Interviewer: The target is a C-type lectin domain-containing protein from oysters (Ostreidae), possibly one domain of it: MCYHLNTIELIAVDAIARCQSEHPNSRLLLIDSDEIYNFAVSIIDTFNTGPIYLQGTRSGPNFIDDDGQVITYFNWDAGEPGSGTYLRTDTSSRLQEASSGGGAYKFICRLY

The starting design is a 74-residue minibinder: MKPNLTVEEFEEILKEKFPKQFKEAKKLLEKFLKLYKEGKLTKEEIKEIIKKFYDLLGGSLDAVQFIYYYIKNN

Backbone model:
Amino acid sequence: MCYHLNTIELIAVDAIARCQSEHPNSRLLLIDSDEIYNFAVSIIDTFNTGPIYLQGTRSGPNFIDDDGQVITYFNWDAGEPGSGTYLRTDTSSRLQEASSGGGAYKFICRLY
Amino acid sequence: MKPNLTVEEFEEILKEKFPKQFKEAKKLLEKFLKLYKEGKLTKEEIKEIIKKFYDLLGGSLDAVQFIYYYIKNN
């Protein structure tokens, strides 16, 4: 269990690749519980990160994690999910939204 | 990191994972523990200690997570 906050801002595909370059089993943070969510919010608040990319990619009607499992835990912002294929937080609400992945944002890598 | 790590277990992680920074990290940890137990830390002071750990440990959040759960459990 190791977490690394990356303050470099990258588009979604590059953030994913950056986590893997740190370690083969390192992935974007998956928020799968209230505990992980609250920890992520504390990091966003403490370090004033702005939005962060999260693990999750759209597959049909669902978002899937990097193991191919359907993600069932969310804290969706109003009107979400939209049409985006990636997940990120929104700093003004700390909630989650679907993202095109084209914006450059910070991210947390977790060693899984 | 499991949420119930003892201070000793966390010190072993610091020594193993961050050997160059271990002495300074241990000092900072001991300072946090002393002041927290005495009730002498504000929220803002805790955030400053957290930022010092982040900088010292090369962007790792390991100490931040330890502190987060330590406060929650104590």

How does it sit?

Designer: The structures and binding changes here are all computed, not measured. Binder helices 3 and 4 lie against a target helix bearing F39, S42, I43, T46 and F47. Binder Y54, G58, G59 and L61 also hydrogen-bond to the target strand running from Y3 to L5.

Interviewer: What does K51R do in binder helix 3?

Designer: Predicted binding is essentially unchanged. Arginine keeps lysine's contact with target F47 and adds a hydrogen bond to the target's T46 backbone, while binder K47 gains a salt bridge to target D45. These additions bring no clear benefit, so the starting design remains the current lead.

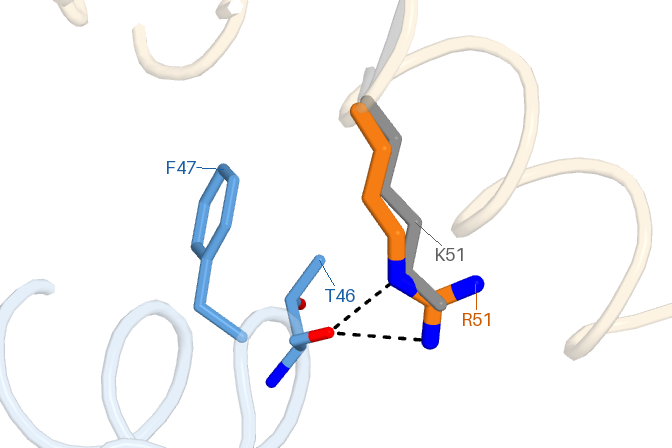
K51R beside target T46 and F47, with the old side chain gray, the new one orange and target residues blue. These views use one predicted model apiece and draw its polar contacts as dashes; some don't hold up in repeat predictions, and the text doesn't count them.

Interviewer: And G59F, in the binder loop between those helices?

Designer: It is predicted to weaken binding. Glycine makes a backbone hydrogen bond with target L5, whereas the mutant cannot be placed reliably. The loop may have little room for a ring.

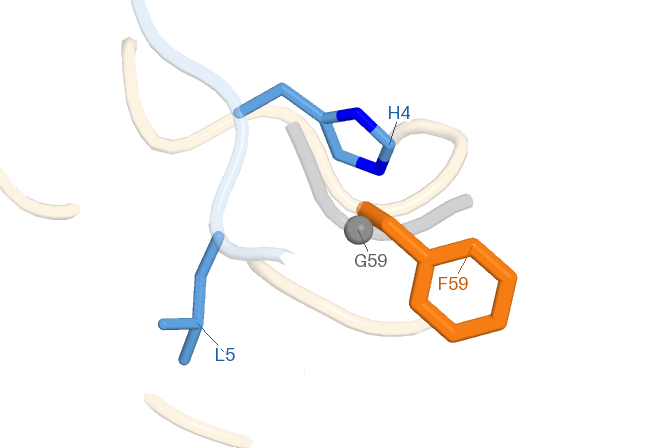
G59F with target H4 and L5.

Interviewer: What about L61P in binder helix 4?

Designer: That is a far poorer predicted binder, with no dependable placement. Leucine nestles among target Y3, L5, I43, F47 and I108, and its backbone hydrogen-bonds to that of Y3. Proline lacks both an amide hydrogen and leucine's reach, so it could disrupt both roles.

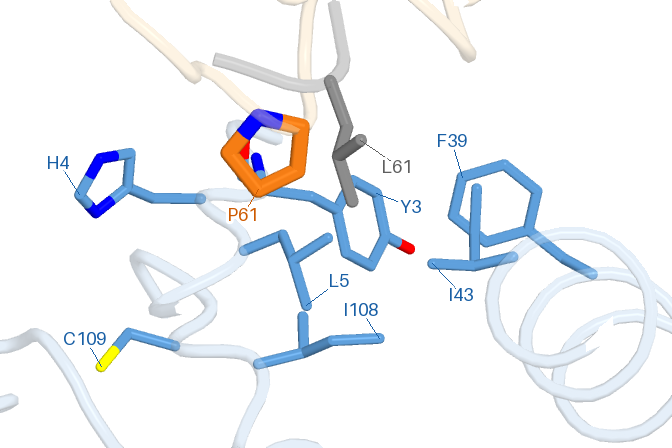
L61P laid onto the earlier design's pose, with target Y3, L5, I43, I108 and their neighbours.

Interviewer: How does Y54W fare in binder helix 3?

Designer: Predicted binding holds steady, and the mutation is not kept. Tryptophan retains contact with target L5 and F47 and reaches T7, but loses tyrosine's hydrogen bond to the L5 backbone. Binder Y68 gains hydrogen bonds to target S42 and T46, which may compensate.

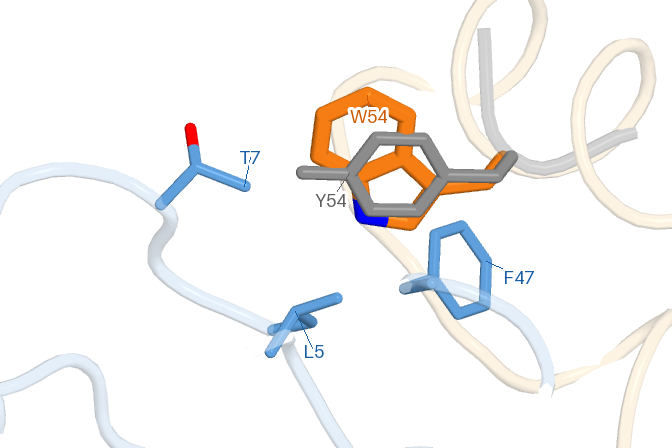
Y54W with target L5, T7 and F47.

Interviewer: And Y54S at the same position?

Designer: It is predicted to weaken binding greatly, and the mutant's position becomes uncertain. Serine has a hydroxyl but no ring to cover target L5 and F47. Since tryptophan is tolerated, aromatic bulk probably matters more than the hydroxyl.

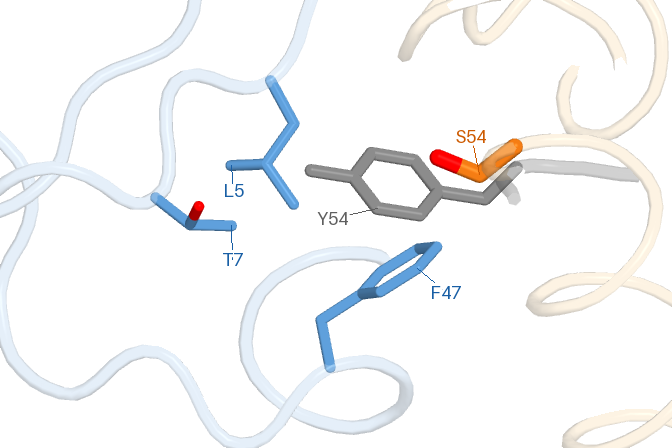
Y54S with target L5, T7 and F47.

Interviewer: What happens with binder L61R?

Designer: The mutant is a much poorer predicted binder, and no trustworthy arrangement emerges. Arginine would bring a charge into the largely nonpolar target patch that leucine occupies, where shedding water is probably costly.

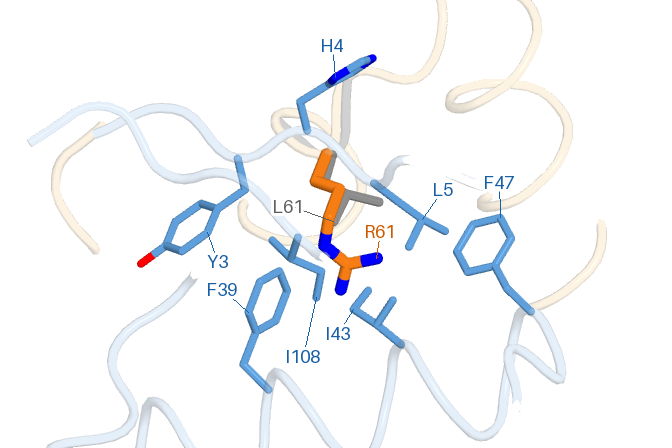
L61R laid onto the earlier design's pose, among target residues including Y3, L5, I43 and F47.

Interviewer: What about G59Q in the binder loop?

Designer: Glutamine is predicted to weaken binding, again leaving the placement unresolved. With both polar and aromatic replacements doing worse, glycine's small size or backbone freedom may be what lets the loop bond to target L5.

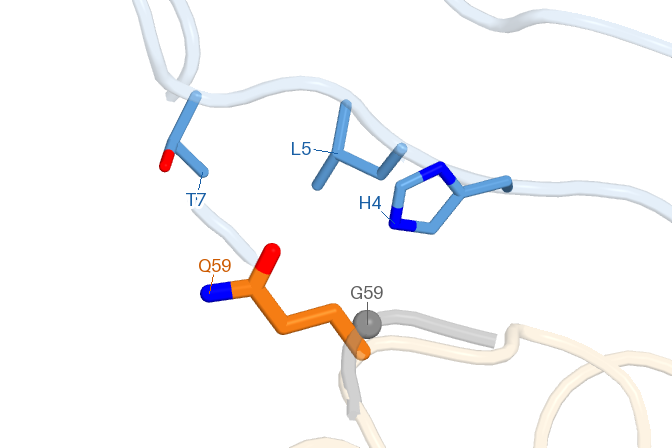
G59Q with target H4, L5 and T7.

Interviewer: What does I50S do in binder helix 3?

Designer: It is predicted to strengthen binding greatly, and this mutant becomes the current lead. Isoleucine rests against target T46 and F47, while serine only grazes them. The contacts don't explain the gain, though a smaller side chain might let the helices settle together more easily.

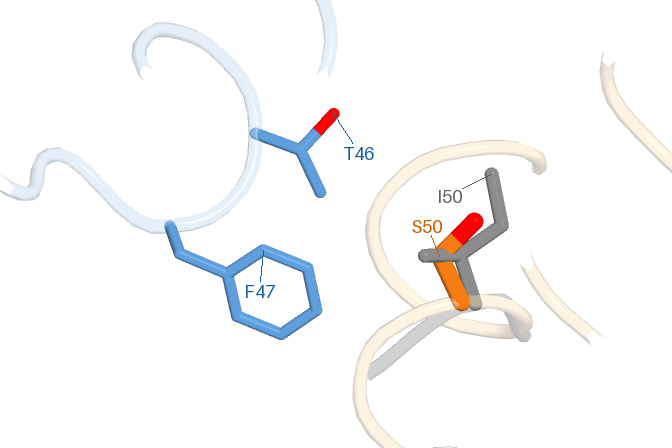
I50S with target T46 and F47.

Interviewer: And L5A, at the binder's own L5?

Designer: It makes no appreciable difference to predicted binding and is not carried forward. Neither side chain at this loop position keeps a consistent contact with the target.

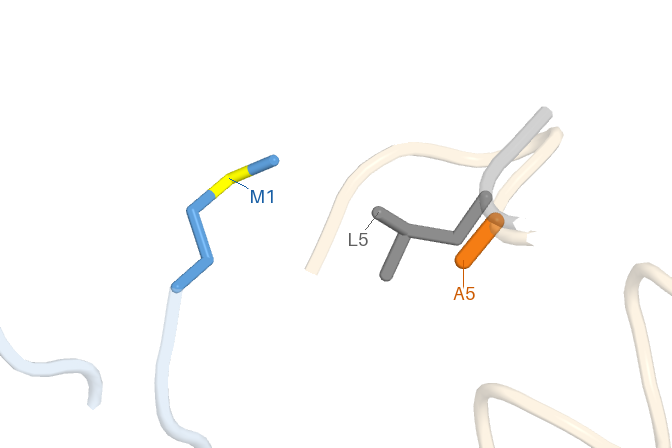
Binder L5A with target M1.

Interviewer: How does Y68V fare in binder helix 4?

Designer: It gives a far poorer predicted binder. Tyrosine lies against target F39 and S42, but valine only brushes S42. Binder L61 picks up contact with target F39, which apparently cannot replace the coverage of the ring.

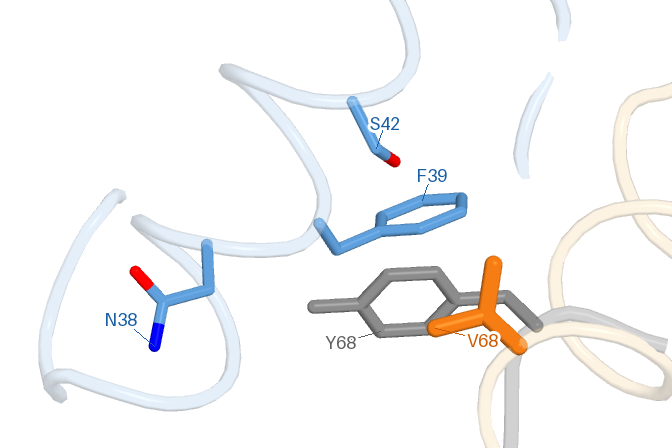
Y68V with target N38, F39 and S42.

Interviewer: What about binder L61M?

Designer: Methionine is predicted to weaken binding sharply. It preserves the backbone bond to target Y3 and most of leucine's contacts, trading target I108 for H4. So modest a change hardly explains the loss, although leucine's branched shape may fit better than a flexible chain.

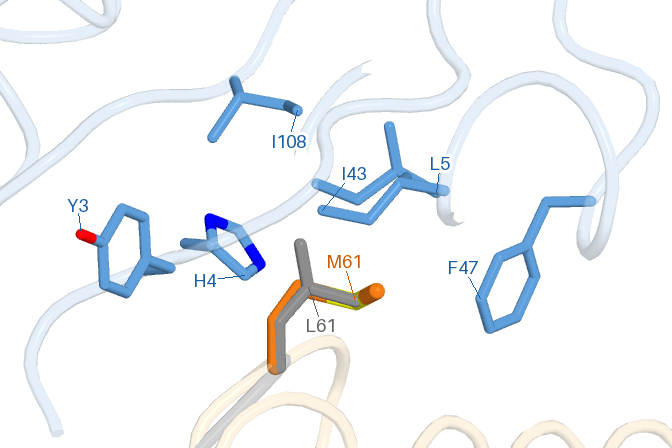
L61M with target Y3, H4, L5, I43, F47 and I108.

Interviewer: And S60N, in the binder loop before helix 4?

Designer: This mutant is a poorer predicted binder. Serine and asparagine both just skim target Y3 and H4, so the contacts offer no explanation.

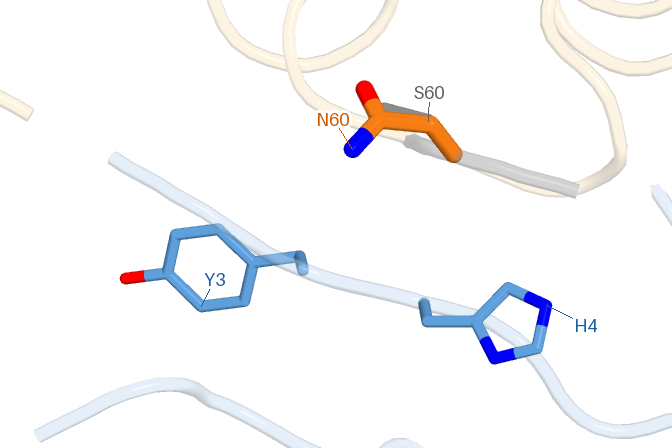
S60N with target Y3 and H4.

Interviewer: What happens with V64Y in binder helix 4?

Designer: It is predicted to strengthen binding and joins I50S in the current lead. Valine contacts target F47, whereas tyrosine spans F39, S42, I43, T46 and F47, hydrogen-bonding to T46 and to both the backbone and side chain of S42. A ring tipped with a hydroxyl seems well suited to this mixed nonpolar and polar surface. The gain comes despite binder L61 losing target I108 and binder D62 losing a hydrogen bond to the target's Y3 backbone.

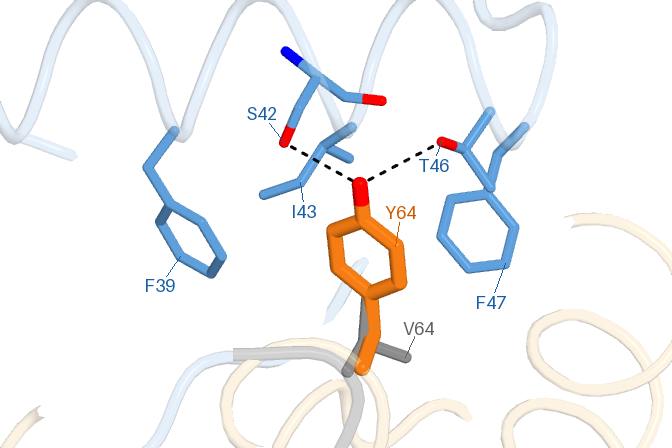
V64Y with target F39, S42, I43, T46 and F47.

Interviewer: What does binder K51R do in this background?

Designer: Predicted binding again stays level, so lysine remains. Arginine hydrogen-bonds to the target's T46 backbone, this time giving up the contact with target F47.

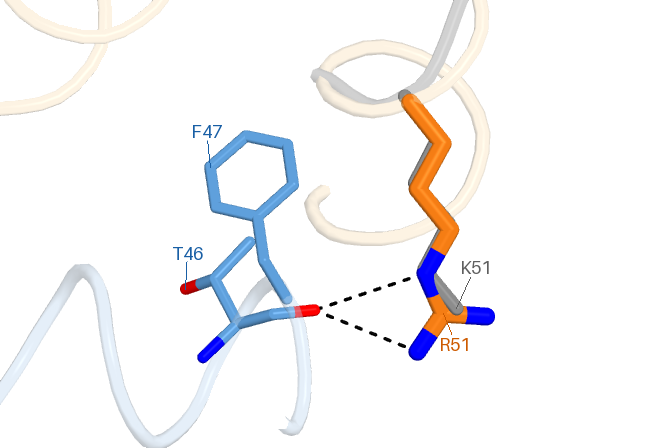
K51R with target T46 and F47.

Interviewer: And binder L61F?

Designer: The result is a much poorer predicted binder. Phenylalanine still meets target Y3, L5, I43 and F47, but the backbone bond to Y3 disappears. So do the hydrogen bonds from binder Y54 to target L5 and binder G58 to target H4, along with binder S50's contact with target F47. The larger ring may pry the binder away from the strand.

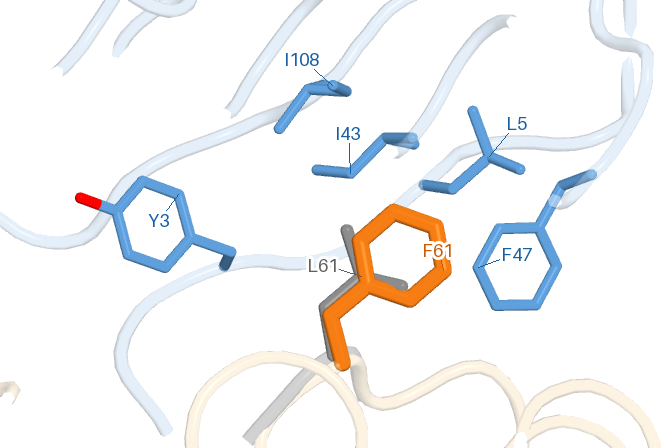
L61F with target Y3, L5, I43, F47 and I108.

Interviewer: How does binder Y64A fare?

Designer: It is predicted to weaken binding. Alanine loses tyrosine's hydrogen bonds and makes only glancing contact with target F39 and I43, while binder S50 parts from target F47. New contacts pair binder M1 with target C2, binder K47 with target D45 and binder L61 with target I108, but apparently fall short of replacing the tyrosine.

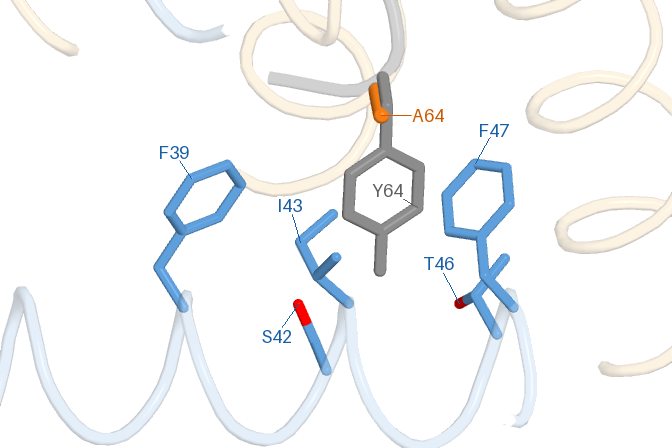
Y64A with target F39, S42, I43, T46 and F47.

Interviewer: What about K20E in binder helix 2?

Designer: The charge reversal leaves predicted binding about the same and is not kept. Neither residue has a lasting contact with the target, although binder Y69 loses its contact with target E35.

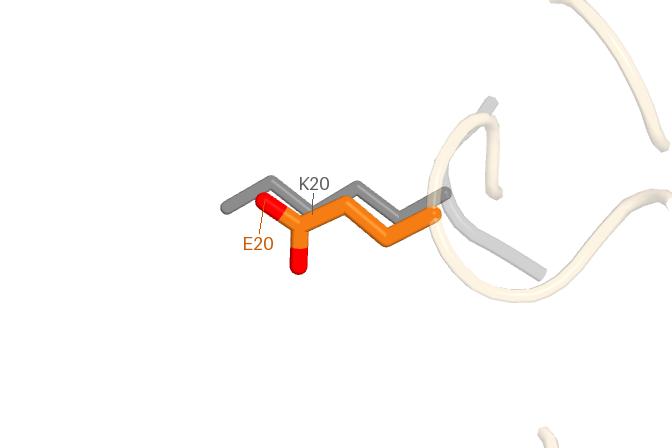
K20E, with no target residue close enough to draw.

Interviewer: Which design is best overall?

Designer: I50S+V64Y, a far better predicted binder than the start, with a confidently modelled interface: MKPNLTVEEFEEILKEKFPKQFKEAKKLLEKFLKLYKEGKLTKEEIKEISKKFYDLLGGSLDAYQFIYYYIKNN

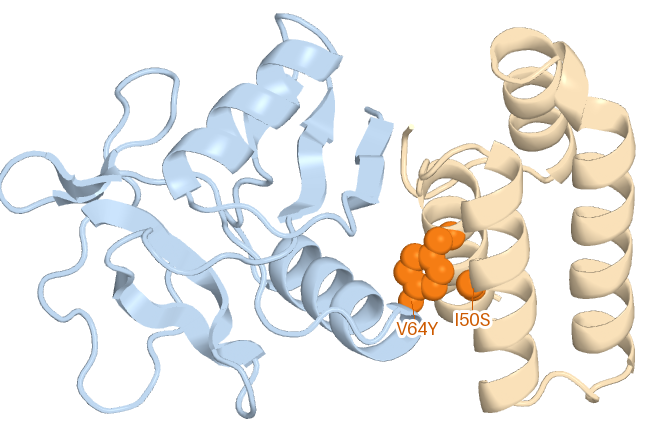
The whole final complex, with the target pale blue, the binder pale orange and the I50S+V64Y side chains as orange spheres.

Interviewer: So what does this target want from a binder?

Designer: The predictions favor a close fit to the target's Y3 to L5 strand, together with aromatic cover for its neighbouring helix. Along the strand, that means glycine at binder position 59, serine over asparagine at 60, and leucine at 61, where even methionine and phenylalanine do much worse. Binder position 54 needs a large aromatic, tyrosine or tryptophan, over target L5 and F47.

Along the helix, they favor tyrosines at binder positions 64 and 68, both covering target F39 and S42, with Y64 also hydrogen-bonding to target S42 and T46. At binder position 50, small serine is much preferred to isoleucine. They argue against shrinking those aromatics, enlarging the loop glycine, or putting proline or arginine at 61. Extra polar contacts, like those from K51R, do not necessarily strengthen predicted binding.